Student: The target is a YfiR family protein from a Calditrichota bacterium: MRIQFLLPLLMLTMFTNKPAHPQIHPPELLRVEVLLKLLSLNQGIDIANLDSVTIALVYDAGDSTARRQTESYRRWFSDFPNPPFRGKPLRILSFSNRALADINWPAIQAVVVLPGQANRIDAIREKCAAFKVLSMTTDSTLVSQGIAAGVTMSSSQKPEIWFNVKSLEAGGGMYRVEILQLAKQIIWE

The starting design is a minibinder of 63 residues: MSEEERKRERVRQIRLRVLLKMPSVDTPEDIDEQVEALREALAEAGLSEEFETAEARLRRMFS

Predicted starting complex, target first:
Amino acid sequence: MRIQFLLPLLMLTMFTNKPAHPQIHPPELLRVEVLLKLLSLNQGIDIANLDSVTIALVYDAGDSTARRQTESYRRWFSDFPNPPFRGKPLRILSFSNRALADINWPAIQAVVVLPGQANRIDAIREKCAAFKVLSMTTDSTLVSQGIAAGVTMSSSQKPEIWFNVKSLEAGGGMYRVEILQLAKQIIWE
Amino acid sequence: MSEEERKRERVRQIRLRVLLKMPSVDTPEDIDEQVEALREALAEAGLSEEFETAEARLRRMFS
Repeated sequence: MRIQFLLPLLMLTMFTNKPAHPQIHPPELLRVEVLLKLLSLNQGIDIANLDSVTIALVYDAGDSTARRQTESYRRWFSDFPNPPFRGKPLRILSFSNRALADINWPAIQAVVVLPGQANRIDAIREKCAAFKVLSMTTDSTLVSQGIAAGVTMSSSQKPEIWFNVKSLEAGGGMYRVEILQLAKQIIWE
Repeated sequence: MSEEERKRERVRQIRLRVLLKMPSVDTPEDIDEQVEALREALAEAGLSEEFETAEARLRRMFS
């Protein structure tokens, strides 16, 4: 019995590289997949005329966890395989919610608002409405506060789509009714 | 959750999976194809009438 413990320990140094098989997306990437698909279905953008699809991540620089969260979101979006833009590359930028004026608003197709920014949602919403930029999040409370679209995960690991129709009406996104019907929740006012 | 709400959620998830497997979009015609696939999945599940009522409300909001 004692010698058997040494053999398993030696085998730990001989692990093989994982195969490059398609995998079921973990919850973080499944949310990204749904968000990117929703972006691709926004009738307010003309993907055929773009050289790239550009997304701005918006974070709270005053939050000590924001740097790590932003790095995670950047990796999730940048590492997402085969974004649904017919070969157009996905470009990910990051901005503090204190520097919204630094965003080149006419050159982006969407913002993704990271969690924990309740006191800045009005400012973000106003910029998105002014420039007709879709606002998205993975935090459903921000959808209730005025972010136009959100994707969360249920306890059974299913994606759930949220829309804020007041924010869509203000001009952040244009969707066919059949897309809106995919929502688990719609905020009407 | 009622049995009806569970059925609606299951259909919503099936339609979402259909959508995610559709090809990339870059023209309005591509969106039409994906919308048609969603309508077909809904009709196959037998829930079209209930979604048409929700559709009427949404169309008024975006008119």

How does it sit?

Tutor: All the structures and binding effects we discuss are computed, not measured. The binder has three helices. On the first, Leu16 rests against target Val34, Pro159 and Ile161, Leu19 against target Lys37 and Leu41, and Leu20 against target Glu33, Val34 and Lys37. Binder Asp26, in the following loop, and Asp30, in the second helix, form salt bridges with target Arg86. The third helix lies across target Val165, Val177, Leu180 and Trp188.

Student: With that as the running best, what do the binder replacements Leu19Gln, Phe51Gln and Phe62Asn do?

Tutor: Predicted affinity falls sharply, and the design cannot be placed reliably. Leu19 originally meets target Lys37 and Leu41, while on the third helix Phe51 meets target Gln181, and Phe62 a patch including target Val165, Leu168 and Leu180. Polar amides probably cover these surfaces less well, though no single replacement can be blamed.

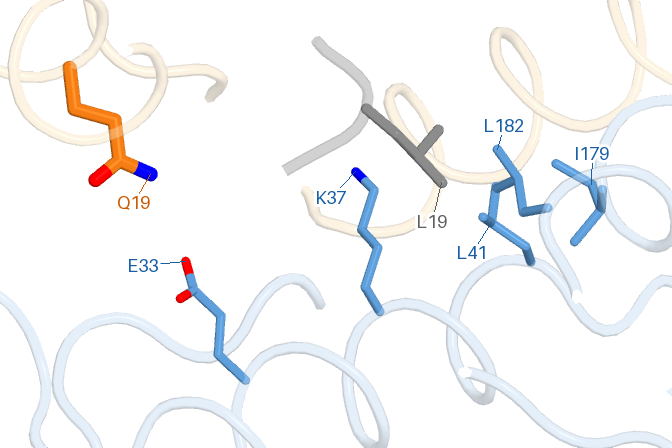
Leu19Gln is laid onto the earlier pose, with the old side chain gray, the new one orange and target residues, including Lys37 and Leu41, blue. In every panel, a dashed line is a polar contact in that particular model; the description keeps to bonds found in a majority of the models.

Student: What about Leu20Phe, Asp26Glu and Phe62Asp?

Tutor: There is a large fall in predicted affinity, with no dependable pose. Phenylalanine may crowd Leu20's place beside target Val34, a longer acid may disturb Asp26's fit against target Ala48 and Arg86, and Asp62 brings charge to a mostly nonpolar patch. Any of these could contribute.

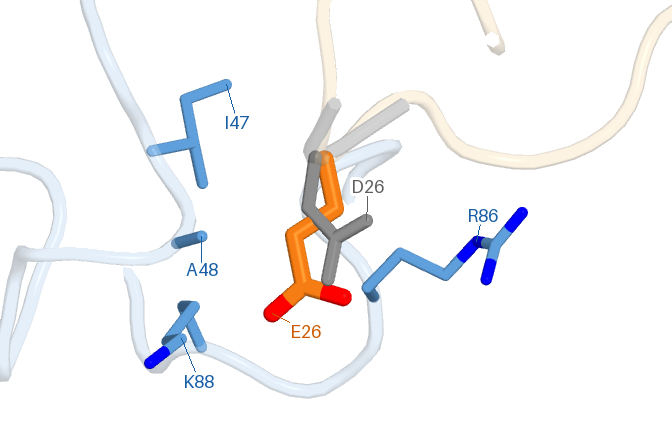
Asp26Glu is shown with target Ile47, Ala48, Arg86 and Lys88.

Student: And Leu20Lys alone?

Tutor: Predicted affinity falls steeply, and no trustworthy pose emerges. The leucine lies against target Glu33, Val34 and Lys37. Although lysine could in principle pair with Glu33, it also puts positive charge beside Lys37 and removes a branched hydrocarbon from Val34. The position appears to need nonpolar contact.

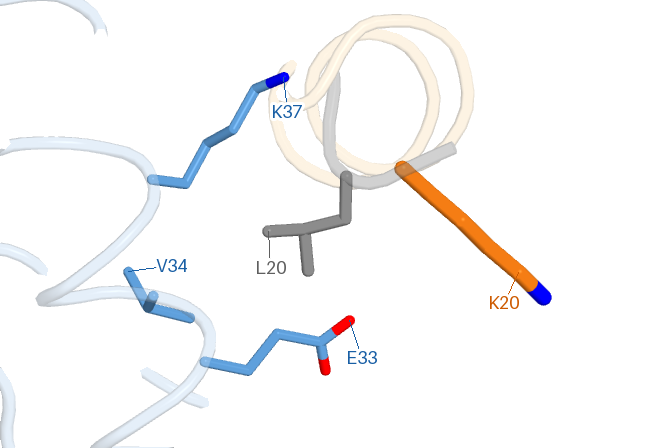
Leu20Lys is laid onto the earlier pose beside target Glu33, Val34 and Lys37.

Student: How does Leu19Phe fare?

Tutor: Predicted affinity falls. Phe19 keeps leucine's contacts with target Lys37 and Leu41, including the backbone hydrogen bond to Lys37, and also reaches target Leu38 and Leu182. Along the same helix, however, binder Gln13 loses target Lys158 and its hydrogen bond to the Pro159 backbone. Accommodating the ring may cost more elsewhere than it gains locally.

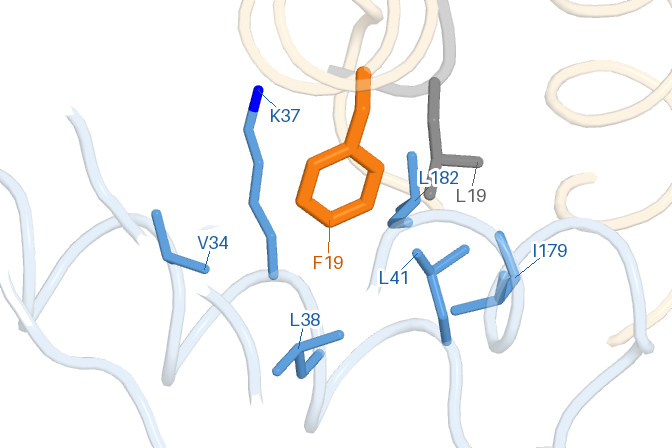
Leu19Phe appears among target residues including Lys37, Leu38, Leu41 and Leu182.

Student: What happens with Arg39Pro, Leu42Glu and Phe51Lys?

Tutor: The design's predicted affinity falls, and its pose shifts. Arg39, on the second helix, contacts target Glu178, and Phe51 contacts target Gln181, but neither replacement finds a lasting partner. Position 42 has none before or after. Proline could also distort the helix, although its effect is not isolated here.

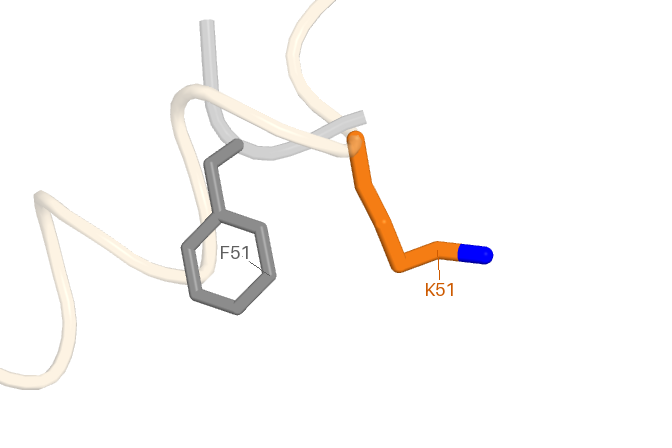
Phe51Lys is shown with the old binder laid onto the new pose and no target residue close enough to draw.

Student: What does Val25Met do in the loop?

Tutor: Predicted affinity rises, making this the running best. Valine sits against target Ser40, whereas methionine only grazes target Lys37, which hardly explains the gain. The whole binder shifts, though. Its Arg15 gains target Leu182, its Arg57 gains target Glu178, and its Met22 backbone bonds to Lys37. Binder Arg17 also escapes the like charge of target Lys158. These changes may outweigh losses such as the contact between binder Leu16 and target Val34.

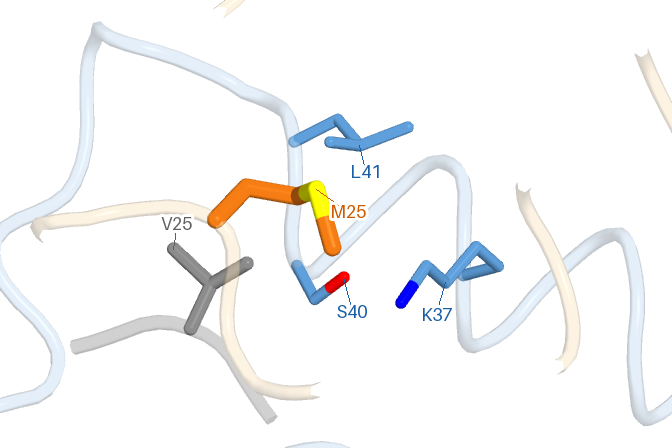
Val25Met is shown with target Lys37, Ser40 and Leu41.

Student: Starting from that design, what about Leu19Phe, Met25Leu and Met61Ala?

Tutor: Predicted affinity falls a long way. Phe19 again reaches target Leu182, and binder Gln13 again loses its contacts. Leu25 gives up the light touch on target Lys37. On the third helix, Ala61 keeps target Ile179 but loses methionine's contact with target Glu178 and its backbone bond to target Arg176. The penalty may be shared among them.

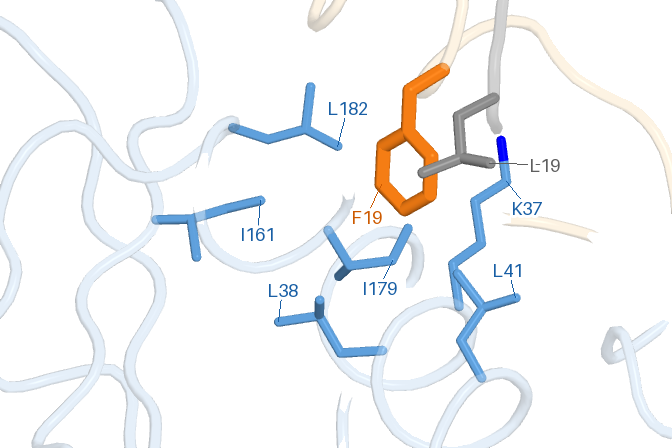
Leu19Phe is drawn with target residues including Lys37, Leu41, Ile179 and Leu182.

Student: And Val11Ile, Gln13Glu and Thr27Ser?

Tutor: Here predicted affinity falls. Positions 11 and 27 have no regular target partner in either form. Glu13 gains a salt bridge to target Lys158 but loses glutamine's hydrogen bond to the target Pro159 backbone, plausibly because glutamate's side chain cannot donate one. Binder Arg57 also loses a hydrogen bond to target Gln181. A new salt bridge need not mean a net gain.

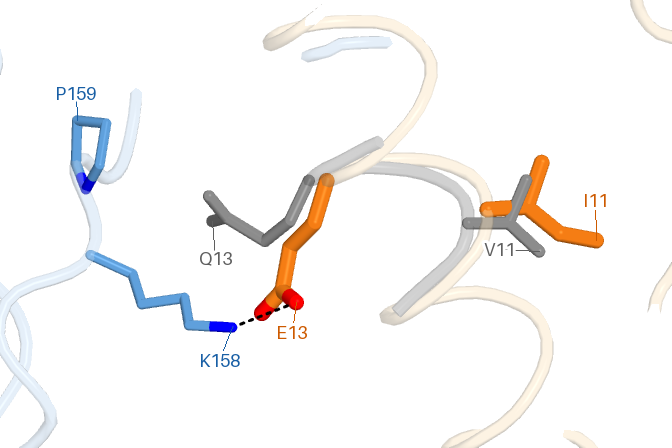
Gln13Glu and Val11Ile are shown with target Lys158 and Pro159.

Student: How about Lys21Leu, Asp26Trp and Arg60Ile?

Tutor: Predicted affinity falls heavily, leaving the binder's placement uncertain. In the running best, Lys21 has no lasting target contact, Asp26 brushes target Arg86, and Arg60 on the third helix forms a salt bridge with target Glu178. Removing charges that complement the target is a plausible cause.

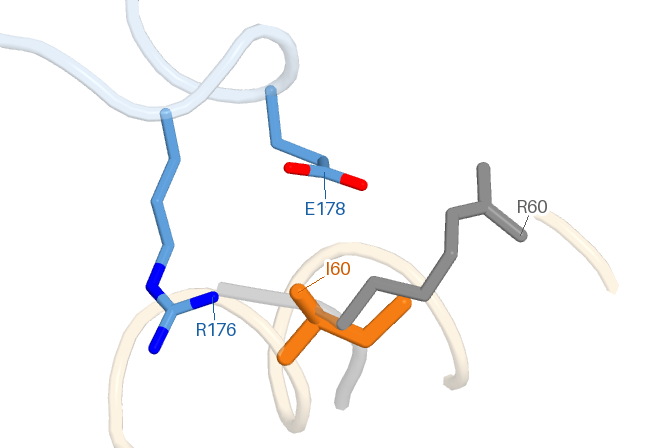
Arg60Ile is shown with target Arg176 and Glu178.

Student: What does Gln34Leu do on the second helix?

Tutor: It makes predicted affinity fall. Glutamine has no steady partner in the running best, while leucine reaches target Leu41 and Ile179. That looks chemically suitable, but the pose shifts: binder Arg12 loses target Leu182, and binder Gln13 loses its bond to target Pro159. The new contact may draw the first helix out of position.

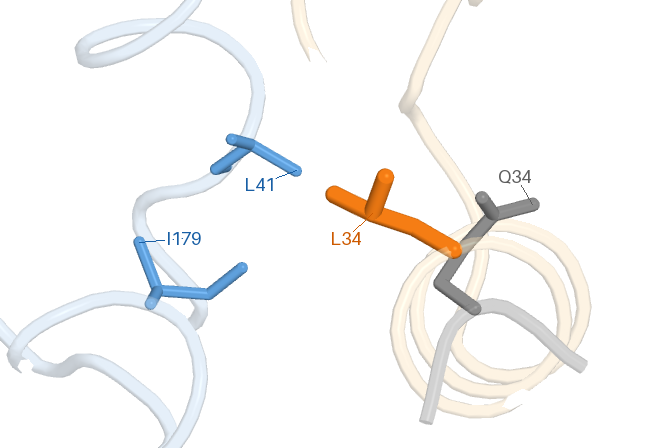
Gln34Leu appears beside target Leu41 and Ile179, with the old binder laid onto the new pose.

Student: And Phe62Tyr?

Tutor: Predicted affinity is essentially unchanged, so the running best stands. In the pose adopted with Val25Met, Phe62 no longer makes a persistent target contact, and neither does tyrosine. The added hydroxyl seems to have little to act on.

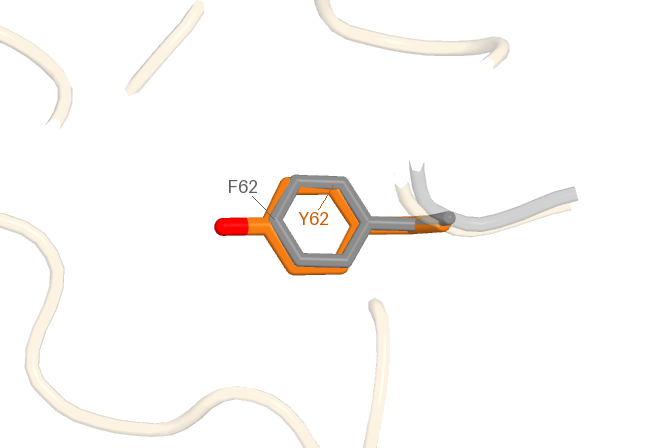
Phe62Tyr is shown with no target residue near enough to draw.

Student: What follows from Arg12Glu, Arg60Tyr and Ser63Arg?

Tutor: Predicted affinity falls markedly, and the binder takes a different pose. Position 12 leaves target Leu182 and Lys184 for a salt bridge with target Lys37. Position 60 trades its salt bridge with target Glu178 for contact with target Pro81, and terminal residue 63 loses its backbone bond to target Arg176. An acid near Lys184 might look attractive, but that pairing does not appear.

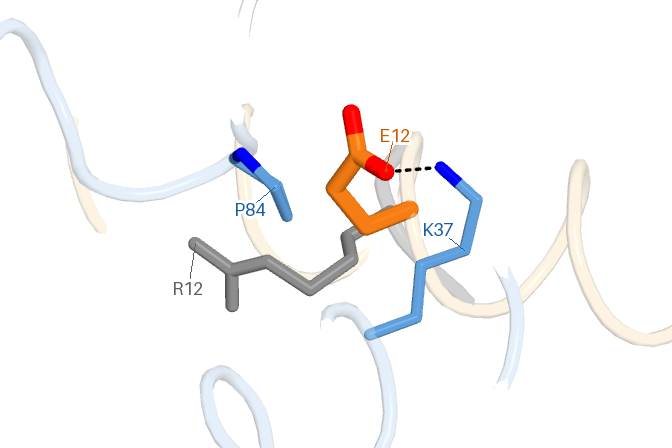
Arg12Glu appears with target Lys37 and Pro84, with the old binder laid onto the new pose.

Student: What about Glu9Leu, Arg12Ala and Arg15Tyr, all on the first helix?

Tutor: A steep fall in predicted affinity results, without a reliable pose. In the running best, Glu9 pairs with target Lys184, both arginines lean on target Leu182, and Arg15 bonds to the target Glu178 backbone. Arginine offers a long hydrocarbon stem as well as hydrogen bond donors, a combination these replacements probably fail to supply.

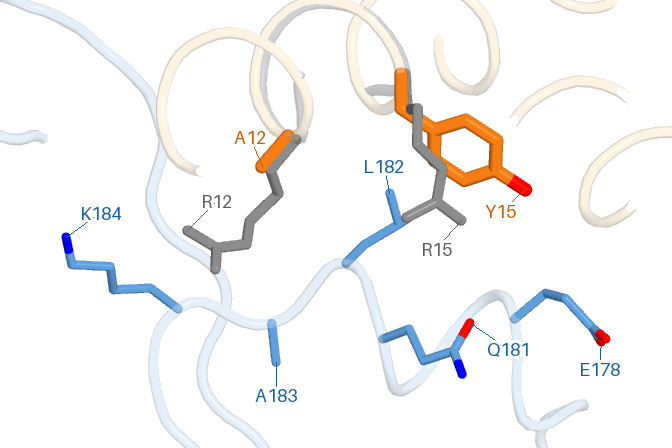
Arg12Ala and Arg15Tyr are laid onto the earlier pose near target residues including Glu178, Leu182 and Lys184.

Student: How do Leu16Tyr, Asp26Glu and Ser63Asp fare?

Tutor: Predicted affinity falls sharply. Tyr16 keeps leucine's contacts with target Pro159 and Ile161 and adds a hydrogen bond to the Pro159 backbone, but the pose shifts and binder Gln13 loses its own bond there. Glu26 meets target Arg86 more fully, and Asp63 keeps the backbone bond to target Arg176. The bulky tyrosine may displace Gln13, though it is not tested alone.

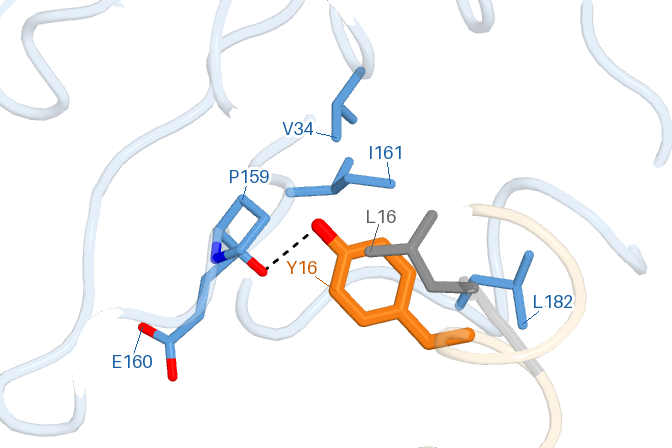
Leu16Tyr is shown with target residues including Val34, Pro159 and Ile161.

Student: And Met22Phe, Thr27Ser and Asp30Glu?

Tutor: Predicted affinity rises, and all three join Met25 in the running best. In the loop, Phe22 keeps methionine's backbone hydrogen bond to target Lys37. Positions 27 and 30 have no stable target contact before or after, and binder Leu19 loses target Leu41. The contacts do not explain this gain.

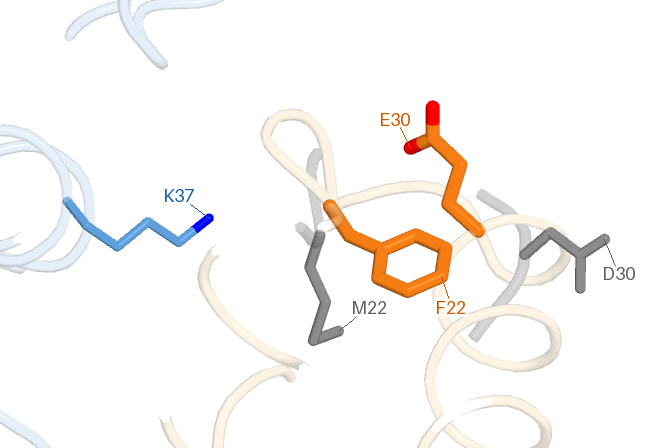
Met22Phe and Asp30Glu are shown with target Lys37.

Student: On that design, what do Arg12Phe, Arg15Glu and Leu19Glu do?

Tutor: Predicted affinity falls greatly, and no convincing pose remains. Both arginines touch target Leu182, with Arg12 bonding to the backbone of target Ala183 and Arg15 to that of target Glu178. Neither new side chain can donate such bonds, and Glu15 may repel Glu178. Position 19 holds target Lys37 through its backbone, so an acidic side chain need not help.

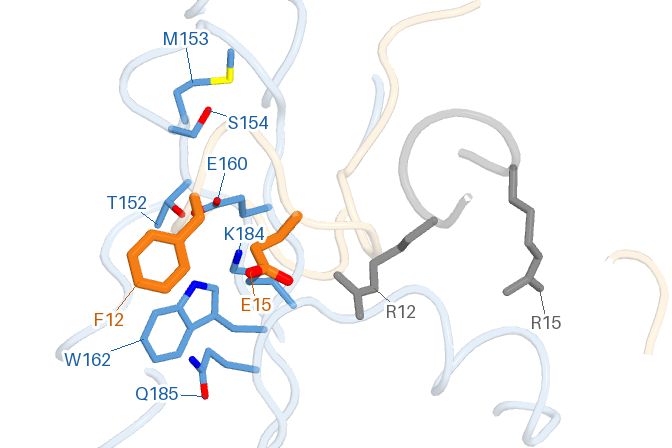
Arg12Phe and Arg15Glu are laid onto the earlier pose, with target residues including Glu160, Trp162 and Lys184.

Student: What about Met25Pro, Glu49Ser and Phe62Tyr?

Tutor: This design's predicted affinity rises, and it becomes the running best. Met25 by now lies against target Lys37, whereas Pro25 lightly touches target Arg86. Around it, binder Pro23 gains contact with Arg86, Ser24 a backbone hydrogen bond to it, and Glu30 a salt bridge. Position 49 still has no steady partner, and Tyr62 only skims target Leu41, which Phe62 meets in the preceding running best. Proline may shape the loop to suit Arg86, but the credit cannot be separated.

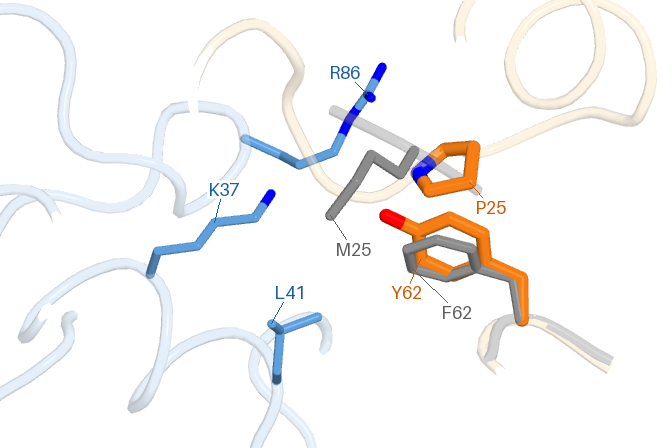
Met25Pro and Phe62Tyr are shown with target Lys37, Leu41 and Arg86.

Student: Which design is best overall?

Tutor: That one, with predicted affinity far above the start and a confidently modelled interface. It carries Met22Phe, Val25Pro, Thr27Ser, Asp30Glu, Glu49Ser and Phe62Tyr: MSEEERKRERVRQIRLRVLLKFPSPDSPEEIDEQVEALREALAEAGLSSEFETAEARLRRMYS

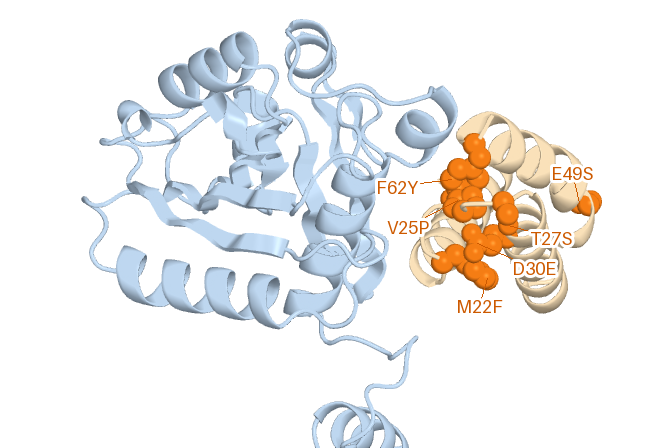
The final complex shows the target in pale blue and the binder in pale orange, with side chains that differ from the start as orange spheres.

Student: So what does this target want from a binder?

Tutor: The predictions favor leucines at binder positions 16, 19 and 20, along the surface formed by target Val34, Lys37, Pro159 and Ile161. Single replacements give the clearest warnings: avoid lysine at 20, phenylalanine at 19 and leucine at 34.

The rest is inferred from contacts and grouped replacements. On the first helix, the predictions favor Glu9 paired with target Lys184, Gln13 bonded to the target Pro159 backbone, and arginines at 12 and 15 against target Leu182. They favor a loop whose backbone meets target Lys37 and Arg86, with proline at 25 and acids at 26 and 30 facing Arg86. On the third helix, they favor Arg57, Arg60 and Met61 around target Glu178. Be wary of stripping these charges, and of adding bulk that gains a local contact while the first helix loses its hold on target Pro159.